# Editing a minibinder against the nucleoid-associated protein DCX21_04910

The target, DCX21_04910 from Eubacteriales: MGKRGGYAGGMPGNMANIMKQAQKMQQKMEETNKSVDEMECSASSGGGAVTAVVNGKREFVSIKISPDAVDPDDVETLEDLVLAAVNEAMKKMEETRSEEMAKVTGGFGGFSGGGFPF

The starting binder, 63 residues in three helices: SPMIRKLFRVFKKIIDLFAETNPEFADFLRKQLKEVEKMDDEEEQEELLEQILKIMIEFKRQQ

In silico complex, binder last:
């Protein structure tokens, strides 16, 4: 006759509470990660001459060029404006991530947090 | 115990989700989780997993 020897009760403990909270967080993150993929950052160059938009997947979704920025005799200036706009938009997207990491690392005391790996 | 192994599996999944948008934070968490997984004392593991969970929750709240 098989008994479940060795474990008393089967009542939930602190580990079961941790599991419940972790699973809830996993589900919430699956939902929010879909909305992060849709997140957008934009940047402009030349006082609005070129505007670039990048999404959370790091894909550029649009580039808008003012007709006032278009000079057929000076294509190099337009190329420079496009590069500036796309690079700044990507930089903004990356900066949001760095800010969030710094907040959490500060809570651990960084690498020097008392030598405590946890 | 089978519960703590399940818990490590769930934590690894959460960390993979963080990696999609915050790869540096995910790498930090993986390092911490590996150290906890090596420990012999399940009560100590439980306490540290709870601390890691609180850090993940707080990081997410600030986004």
């Amino acid at each position: 006759m098989g008994k479940r020897g060795g474990y008393a009760g089967g009542m939930p403990g602190n580990m079961a509470n941790i599991m419940k909270q972790a699973q809830k967080m996993q589900q919430k993150m699956e939902e929010t990660n879909k909305s992060v993929d849709e997140m957008e950052c934009s940047a402009s160059s030349g006082g609005g001459a070129v505007t670039a938009v990048v999404n959370g997947k790091r894909e550029f979704v649009s580039i808008k060029i003012s007709p006032d920025a278009v000079d057929p005799d000076d294509v190099e200036t337009l190329e420079d404006l496009v590069l500036a706009a796309v690079n700044e938009a990507m930089k903004k997207m990356e900066e949001t991530r760095s800010e969030e990491m710094a907040k959490v690392t500060g809570g651990f005391g960084g690498f020097s947090g008392g030598g405590f790996p946890f | 115990s089978p519960m703590i192994r399940k818990l490590f599996r769930v934590f690894k999944k959460i960390i993979d989700l963080f990696a999609e948008t915050n790869p540096e934070f995910a790498d930090f968490l993986r390092k911490q989780l590996k150290e906890v997984e090596k420990m012999d004392d399940e009560e100590e593991q439980e306490e540290l997993l709870e601390q890691i969970l609180k850090i993940m929750i707080e990081f997410k709240r600030q986004q």

The site centers on a helical stretch of the target, where M15, I18, M19, A22, M25 and M29 offer greasy surface among polar neighbors such as Q26 and N33. Binder helices 1 and 3 lie against it, while helix 2 reaches the target's C-terminal M101, F108 and F118. Nothing here is measured in the lab: the structures and the effect of every edit are computed. Each mutant is built from, and compared with, the best design so far, which I call the parent.

## 1. Q32N+L53F

Q32N+L53F is predicted to be beneficial and becomes the parent. On helix 3, F53 meets target I18, Q21 and A22, just as the leucine did, while the shorter N32 on helix 2 gives up a glancing touch on target F118. The ring plausibly fills its space better, but the edits arrive together and the binder shifts, shedding hydrogen bonds to target N14 and N33, so the cause is uncertain.

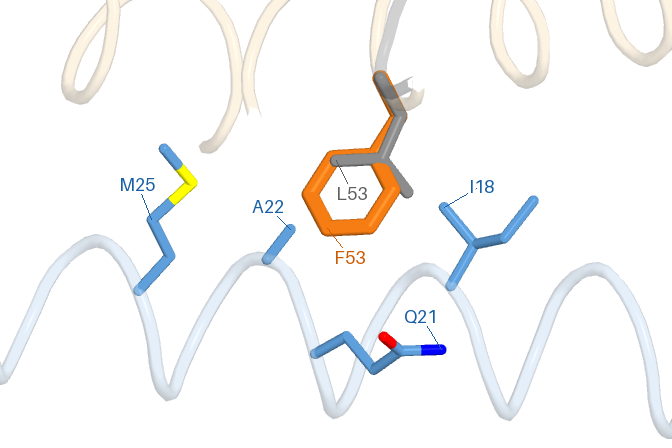
L53F by target I18, Q21, A22 and M25, with the old binder laid onto the new pose (old side chain gray, new orange, target blue). Throughout, dashed lines are the polar contacts of just the one model drawn; some don't hold up in repeat predictions, and the text doesn't count them.

## 2. T21L

The prediction for T21L is deleterious, so the parent stays. This helix 1 position trades packing on target R97 for M101, a reasonable partner for leucine. Elsewhere, binder L17 loses target Q26 and binder F53 swaps target I18 for M25. With gains alongside the losses, the contacts offer no clear explanation.

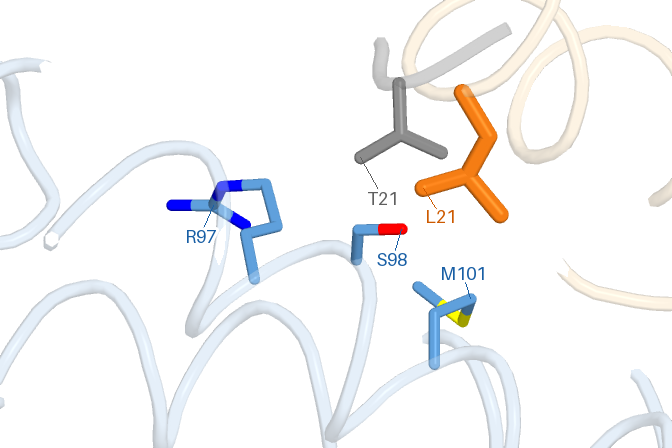
T21L with target R97, S98 and M101.

## 3. F28W+E50T+E58V

F28W+E50T+E58V is also predicted to be deleterious and is dropped. Binder E50 hydrogen-bonds to target N14 and packs on I18; threonine keeps I18 and adds F111 but loses the bond, which binder E46 picks up. Positions 28 and 58 had no steady partners, and now W28 grazes target F118 and V58 meets target F116. The extra hydrophobic contact brings no net benefit, though no single edit can be blamed.

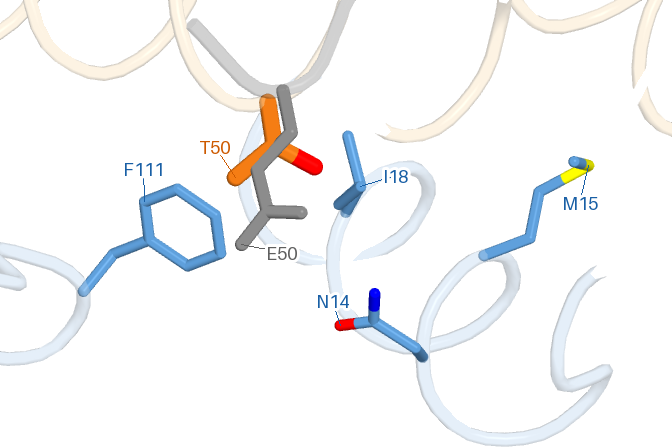
E50T with target N14, M15, I18 and F111.

## 4. E20K

E20K comes out neutral in the prediction, leaving the parent unchanged. The helix 1 glutamate hydrogen-bonds to target N33, whereas the lysine loses that bond and sits near the like charge of target R97. Both changes look unfavorable, so I infer that neither matters much in this pose.

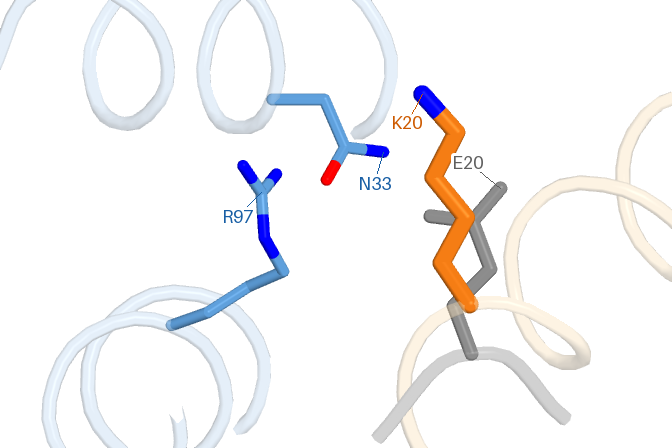
E20K with target N33 and R97.

## 5. E50R+M56V

A deleterious effect is predicted for E50R+M56V, which is not kept. R50 still packs on target I18 but lacks the hydrogen bond to N14. V56 packs on target M25, which the methionine only brushed. The binder also moves, and its helix 1 loses contacts with target M19, M25 and N33, so the cost may lie in the new seating.

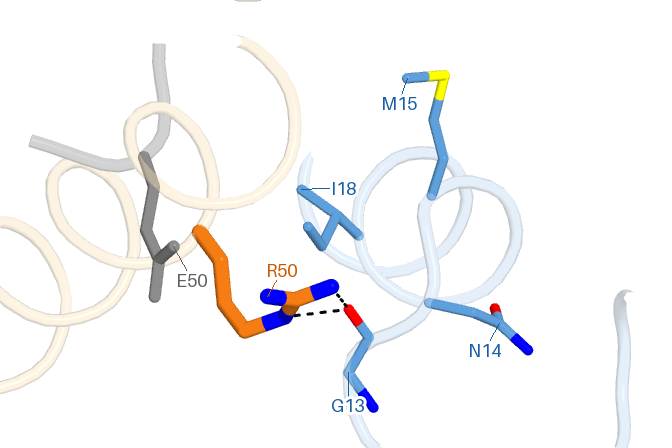
E50R with target N14, M15 and I18.

## 6. L17Q+E58I

L17Q+E58I is predicted to be strongly deleterious and is discarded. The mutant cannot be placed on the target with confidence, so there are no new contacts to read. In the parent, L17 lies on target Q26, M29 and E30, while E58 has no steady partner. A polar amide may sit poorly against that methionine, but I58 could also contribute.

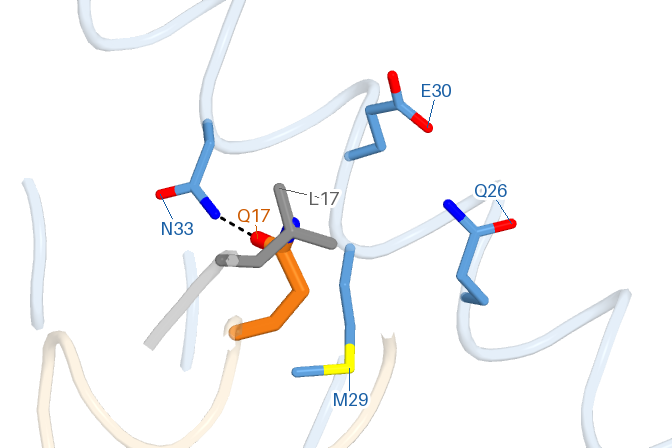
L17Q with target Q26, M29, E30 and N33.

## 7. E50W+M56F

E50W+M56F is likewise predicted to be strongly deleterious, and the parent stands. Again no reliable binding mode emerges. Two large rings enter helix 3, replacing a glutamate against target N14 and I18 and a flexible methionine close to target M25 and T105. Crowding is my guess, although the two edits cannot be separated.

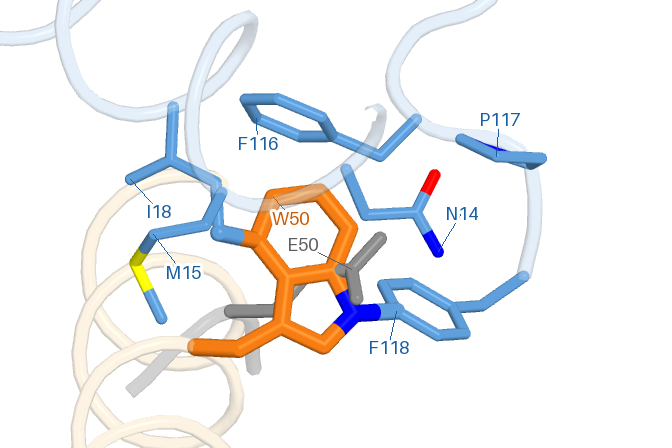
E50W with target N14, I18, F116 and F118.

## 8. K60L

For K60L the predicted effect is beneficial, and it becomes the parent. The lysine, near the end of helix 3, only skims target T105; leucine packs on both V104 and T105. The binder resettles, with its F53 exchanging target I18 for M25 and F116, and its K54 reaching target F118. This single edit suggests that the valine and the threonine methyl prefer a nonpolar partner to a charged one.

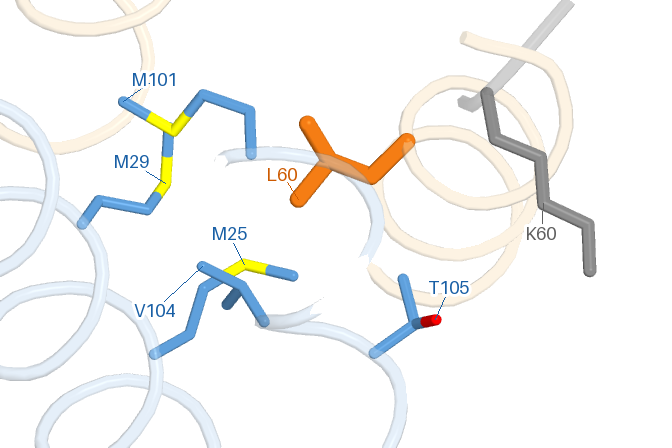
K60L with target M101, V104 and T105, the old binder laid onto the new pose.

## 9. E20K+T21L+E46L

E20K+T21L+E46L is predicted to be beneficial, and all three edits carry forward. K20 exchanges the hydrogen bond to target N33 for a salt bridge with D37, and packs on R97 despite their like charges. L21 extends from target R97 to S98 and M101. L46, on helix 3, adds target I18 to the glutamate's contact with M15, a sensible match of greasy surfaces. The backbone of binder L17 also bonds to target N33.

Alone on an earlier parent, E20K was neutral and T21L deleterious. Either L46 carries the gain, or those edits behave differently together or in the pose that follows K60L.

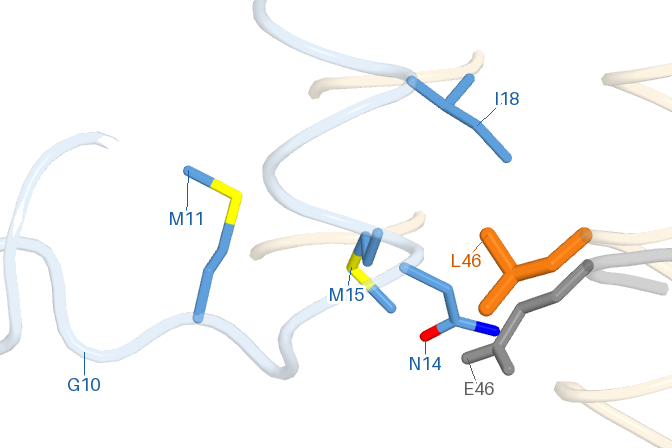
E46L with target N14, M15 and I18.

## 10. I4K+L17A

I4K+L17A, predicted to be beneficial, becomes the next parent. K4 packs on target M15 as the isoleucine did. A17 releases target Q26 and E30 but keeps M29 and the backbone bond to N33. Meanwhile binder V10 gains target Q26, binder L60 gains target M29, and binder K20 no longer has the charge of target R97 close by. The smaller side chain may let the helices sit more snugly.

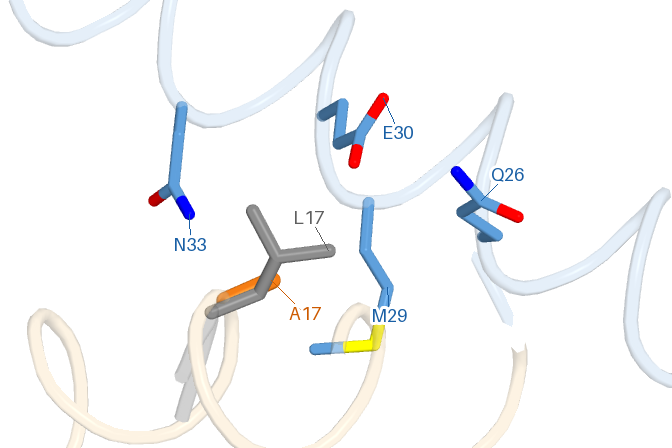
L17A with target Q26, M29, E30 and N33.

## 11. A17L

The reversion A17L is predicted to be deleterious, so alanine stays. Leucine recovers target Q26 and E30, but the backbone bond to N33 disappears, binder V10 loses target Q26, and binder K20 again approaches the charge of target R97. This isolates position 17: alanine is favored here, probably because the extra bulk compromises neighboring contacts.

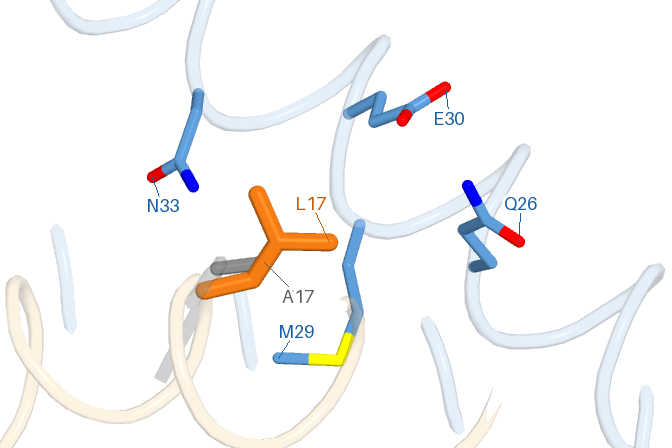
A17L with target Q26, M29, E30 and N33.

## 12. V10W+F11L+F53M

V10W+F11L+F53M is predicted to be strongly deleterious and goes no further. On helix 1, W10 gains target M19 but loses Q26, and L11 hardly reaches target A22, where phenylalanine covered both I18 and A22. In the parent, F53 joins target Q21, A22 and M25 to the aromatic F108, F111, F116 and F118; of those rings, methionine keeps only F111. Thinner aromatic packing is a likely cause, though W10 may share the blame.

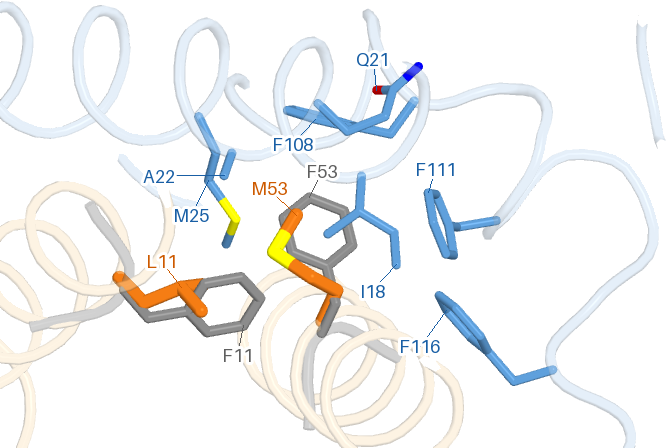
F53M and F11L with target I18, A22, M25, F108, F111 and F116.

## 13. F18M+E47P+K54M

The predicted effect of F18M+E47P+K54M is neutral, and the parent is retained. M18 packs on target M29 just as phenylalanine did, and position 47 has no steady partner before or after. M54 lets go of target F111, which suggests that the lysine's contact there is dispensable.

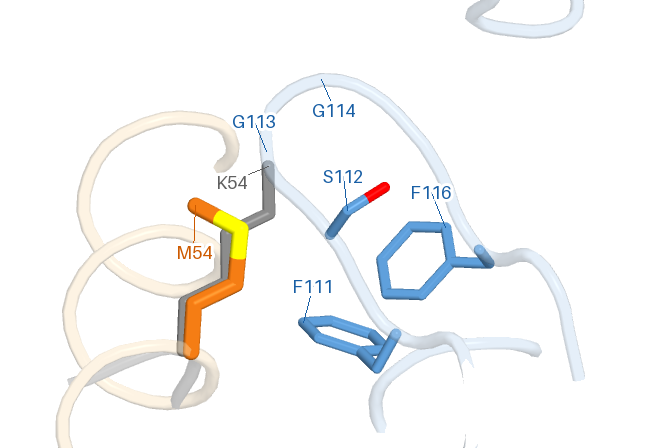
K54M with target F111, S112 and F116.

## 14. K6F+F53Y+I57N

K6F+F53Y+I57N is set aside with a deleterious prediction. F6 keeps the lysine's contact with target M19. Y53 holds target Q21 and M25 but loses A22 and all the phenylalanines, and N57 keeps target M25 while losing F108 and F111. Both helix 3 edits bring polar groups to an oily cluster, which probably explains why its rings disengage.

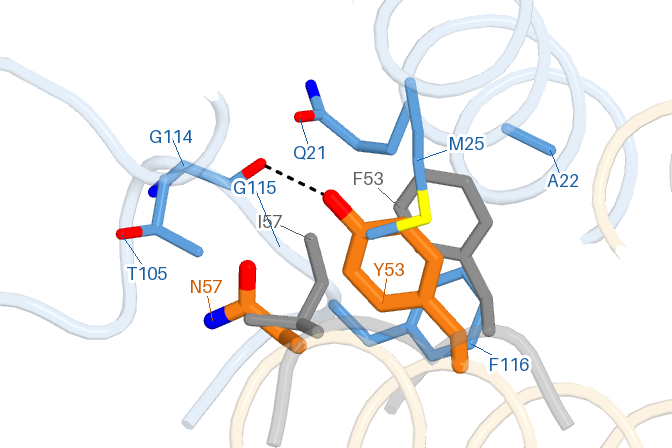
F53Y and I57N with target Q21, A22, M25 and F116.

## 15. L46F+F53Q

L46F+F53Q is predicted to be deleterious as well and is not adopted. F46 packs on target M15 and I18 like the leucine, although binder K4 and E42 lose target M15. Q53 retains only target Q21. Like methionine and tyrosine before it, glutamine fails to gather the target's rings, which points to position 53 without isolating it.

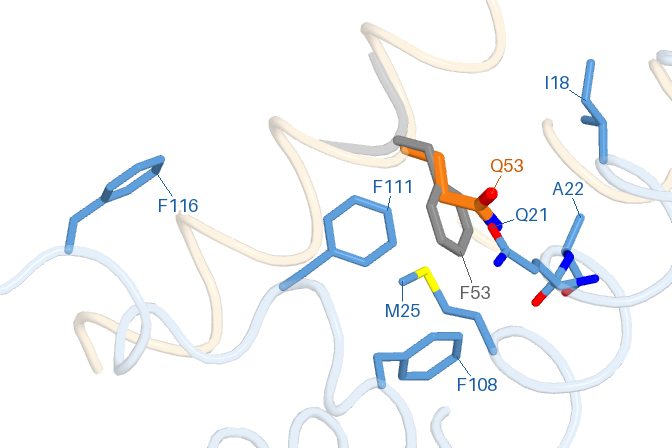
F53Q with target Q21, A22, M25, F108, F111 and F116.

## 16. E47W

E47W is predicted to be neutral, so the parent stays. The glutamate has no steady partner, and the tryptophan merely brushes target M1, with minor contacts reshuffled elsewhere. This helix 3 position appears to lie outside the working interface, where a large ring has little to bury against.

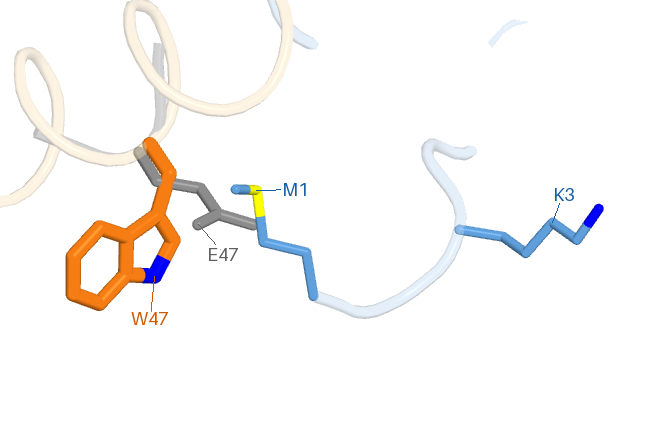
E47W with target M1 and K3.

## 17. L7W+F11W+L60K

For L7W+F11W+L60K the prediction is strongly deleterious, and none of it is kept. The model finds no trustworthy placement. In the parent, L7 and F11 cover target I18, M19 and A22, where two tryptophans may not fit, and L60 packs on target M29, M101, V104 and T105. Restoring lysine undoes a beneficial edit, but earlier parents docked with K60, so I suspect the tryptophans contribute.

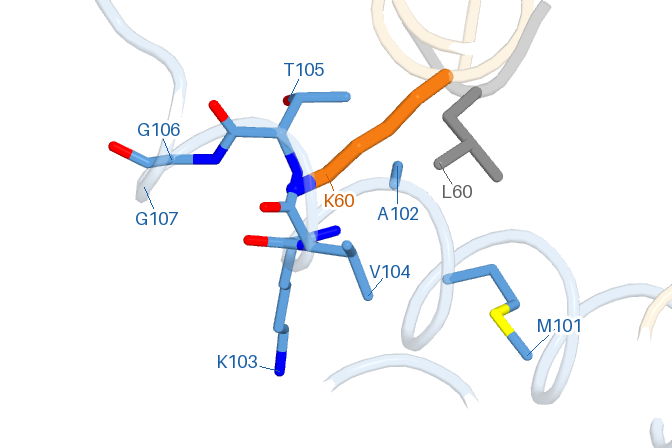
L60K with target M101, V104 and T105, the mutant laid onto the parent's pose.

## 18. F18W+R61L

F18W+R61L is predicted to be deleterious, and the parent holds. W18 still packs on target M29, though binder L60 loses that contact. R61 lies along target T105, F111 and S112 and hydrogen-bonds to the backbone of F108; leucine keeps only T105. Losing arginine's reach and hydrogen bond is a plausible cause, as is crowding by W18.

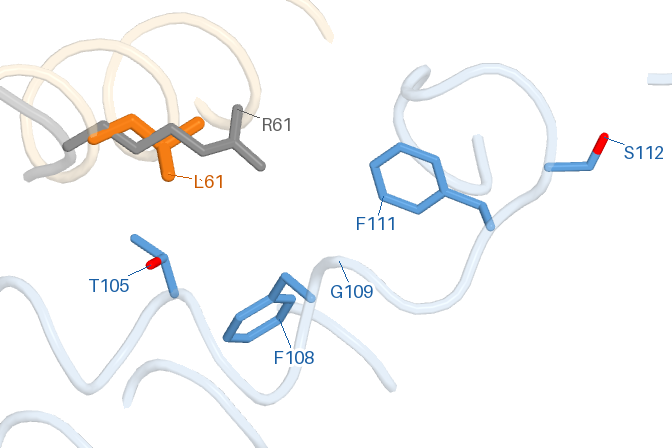
R61L with target T105, F108, F111 and S112.

## What this target wants from a binder

The best design is mutant 10, carrying I4K+L17A+E20K+T21L+Q32N+E46L+L53F+K60L. It is predicted to be far better than the start, with a confidently modelled interface.

Its sequence: SPMKRKLFRVFKKIIDAFAKLNPEFADFLRKNLKEVEKMDDEEEQLELLEQIFKIMIEFLRQQ

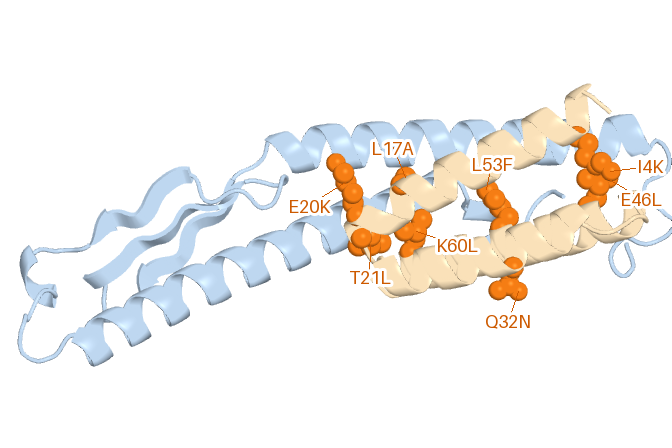
The final complex, target pale blue and binder pale orange, with side chains that differ from the start as orange spheres.

The predictions favor a hydrophobic face built from helices 1 and 3. On helix 3, that means phenylalanine at 53 and isoleucine at 57 against target M25 and the C-terminal phenylalanines, leucine at 60 on target V104 and T105, and leucine at 46 on target M15 and I18. On helix 1, binder L7, V10, F11 and I14 cover the target from I18 to Q26, and position 17 does best small, with its backbone bonded to target N33. Single edits support L60 and A17; the other preferences are inferred from combinations and contacts.

Toward the edge, the favored design pairs binder K20 with target D37, binder R61 with the backbone of target F108, and binder L21 with target M101, though the benefit of K20 and L21 is unproven. Position 47 appears tolerant. The predictions argue against polar side chains at 53 and 57, lysine at 60, and tryptophan at the packed positions 7, 10, 11, 18 and 50, although those tryptophans appear only alongside other edits.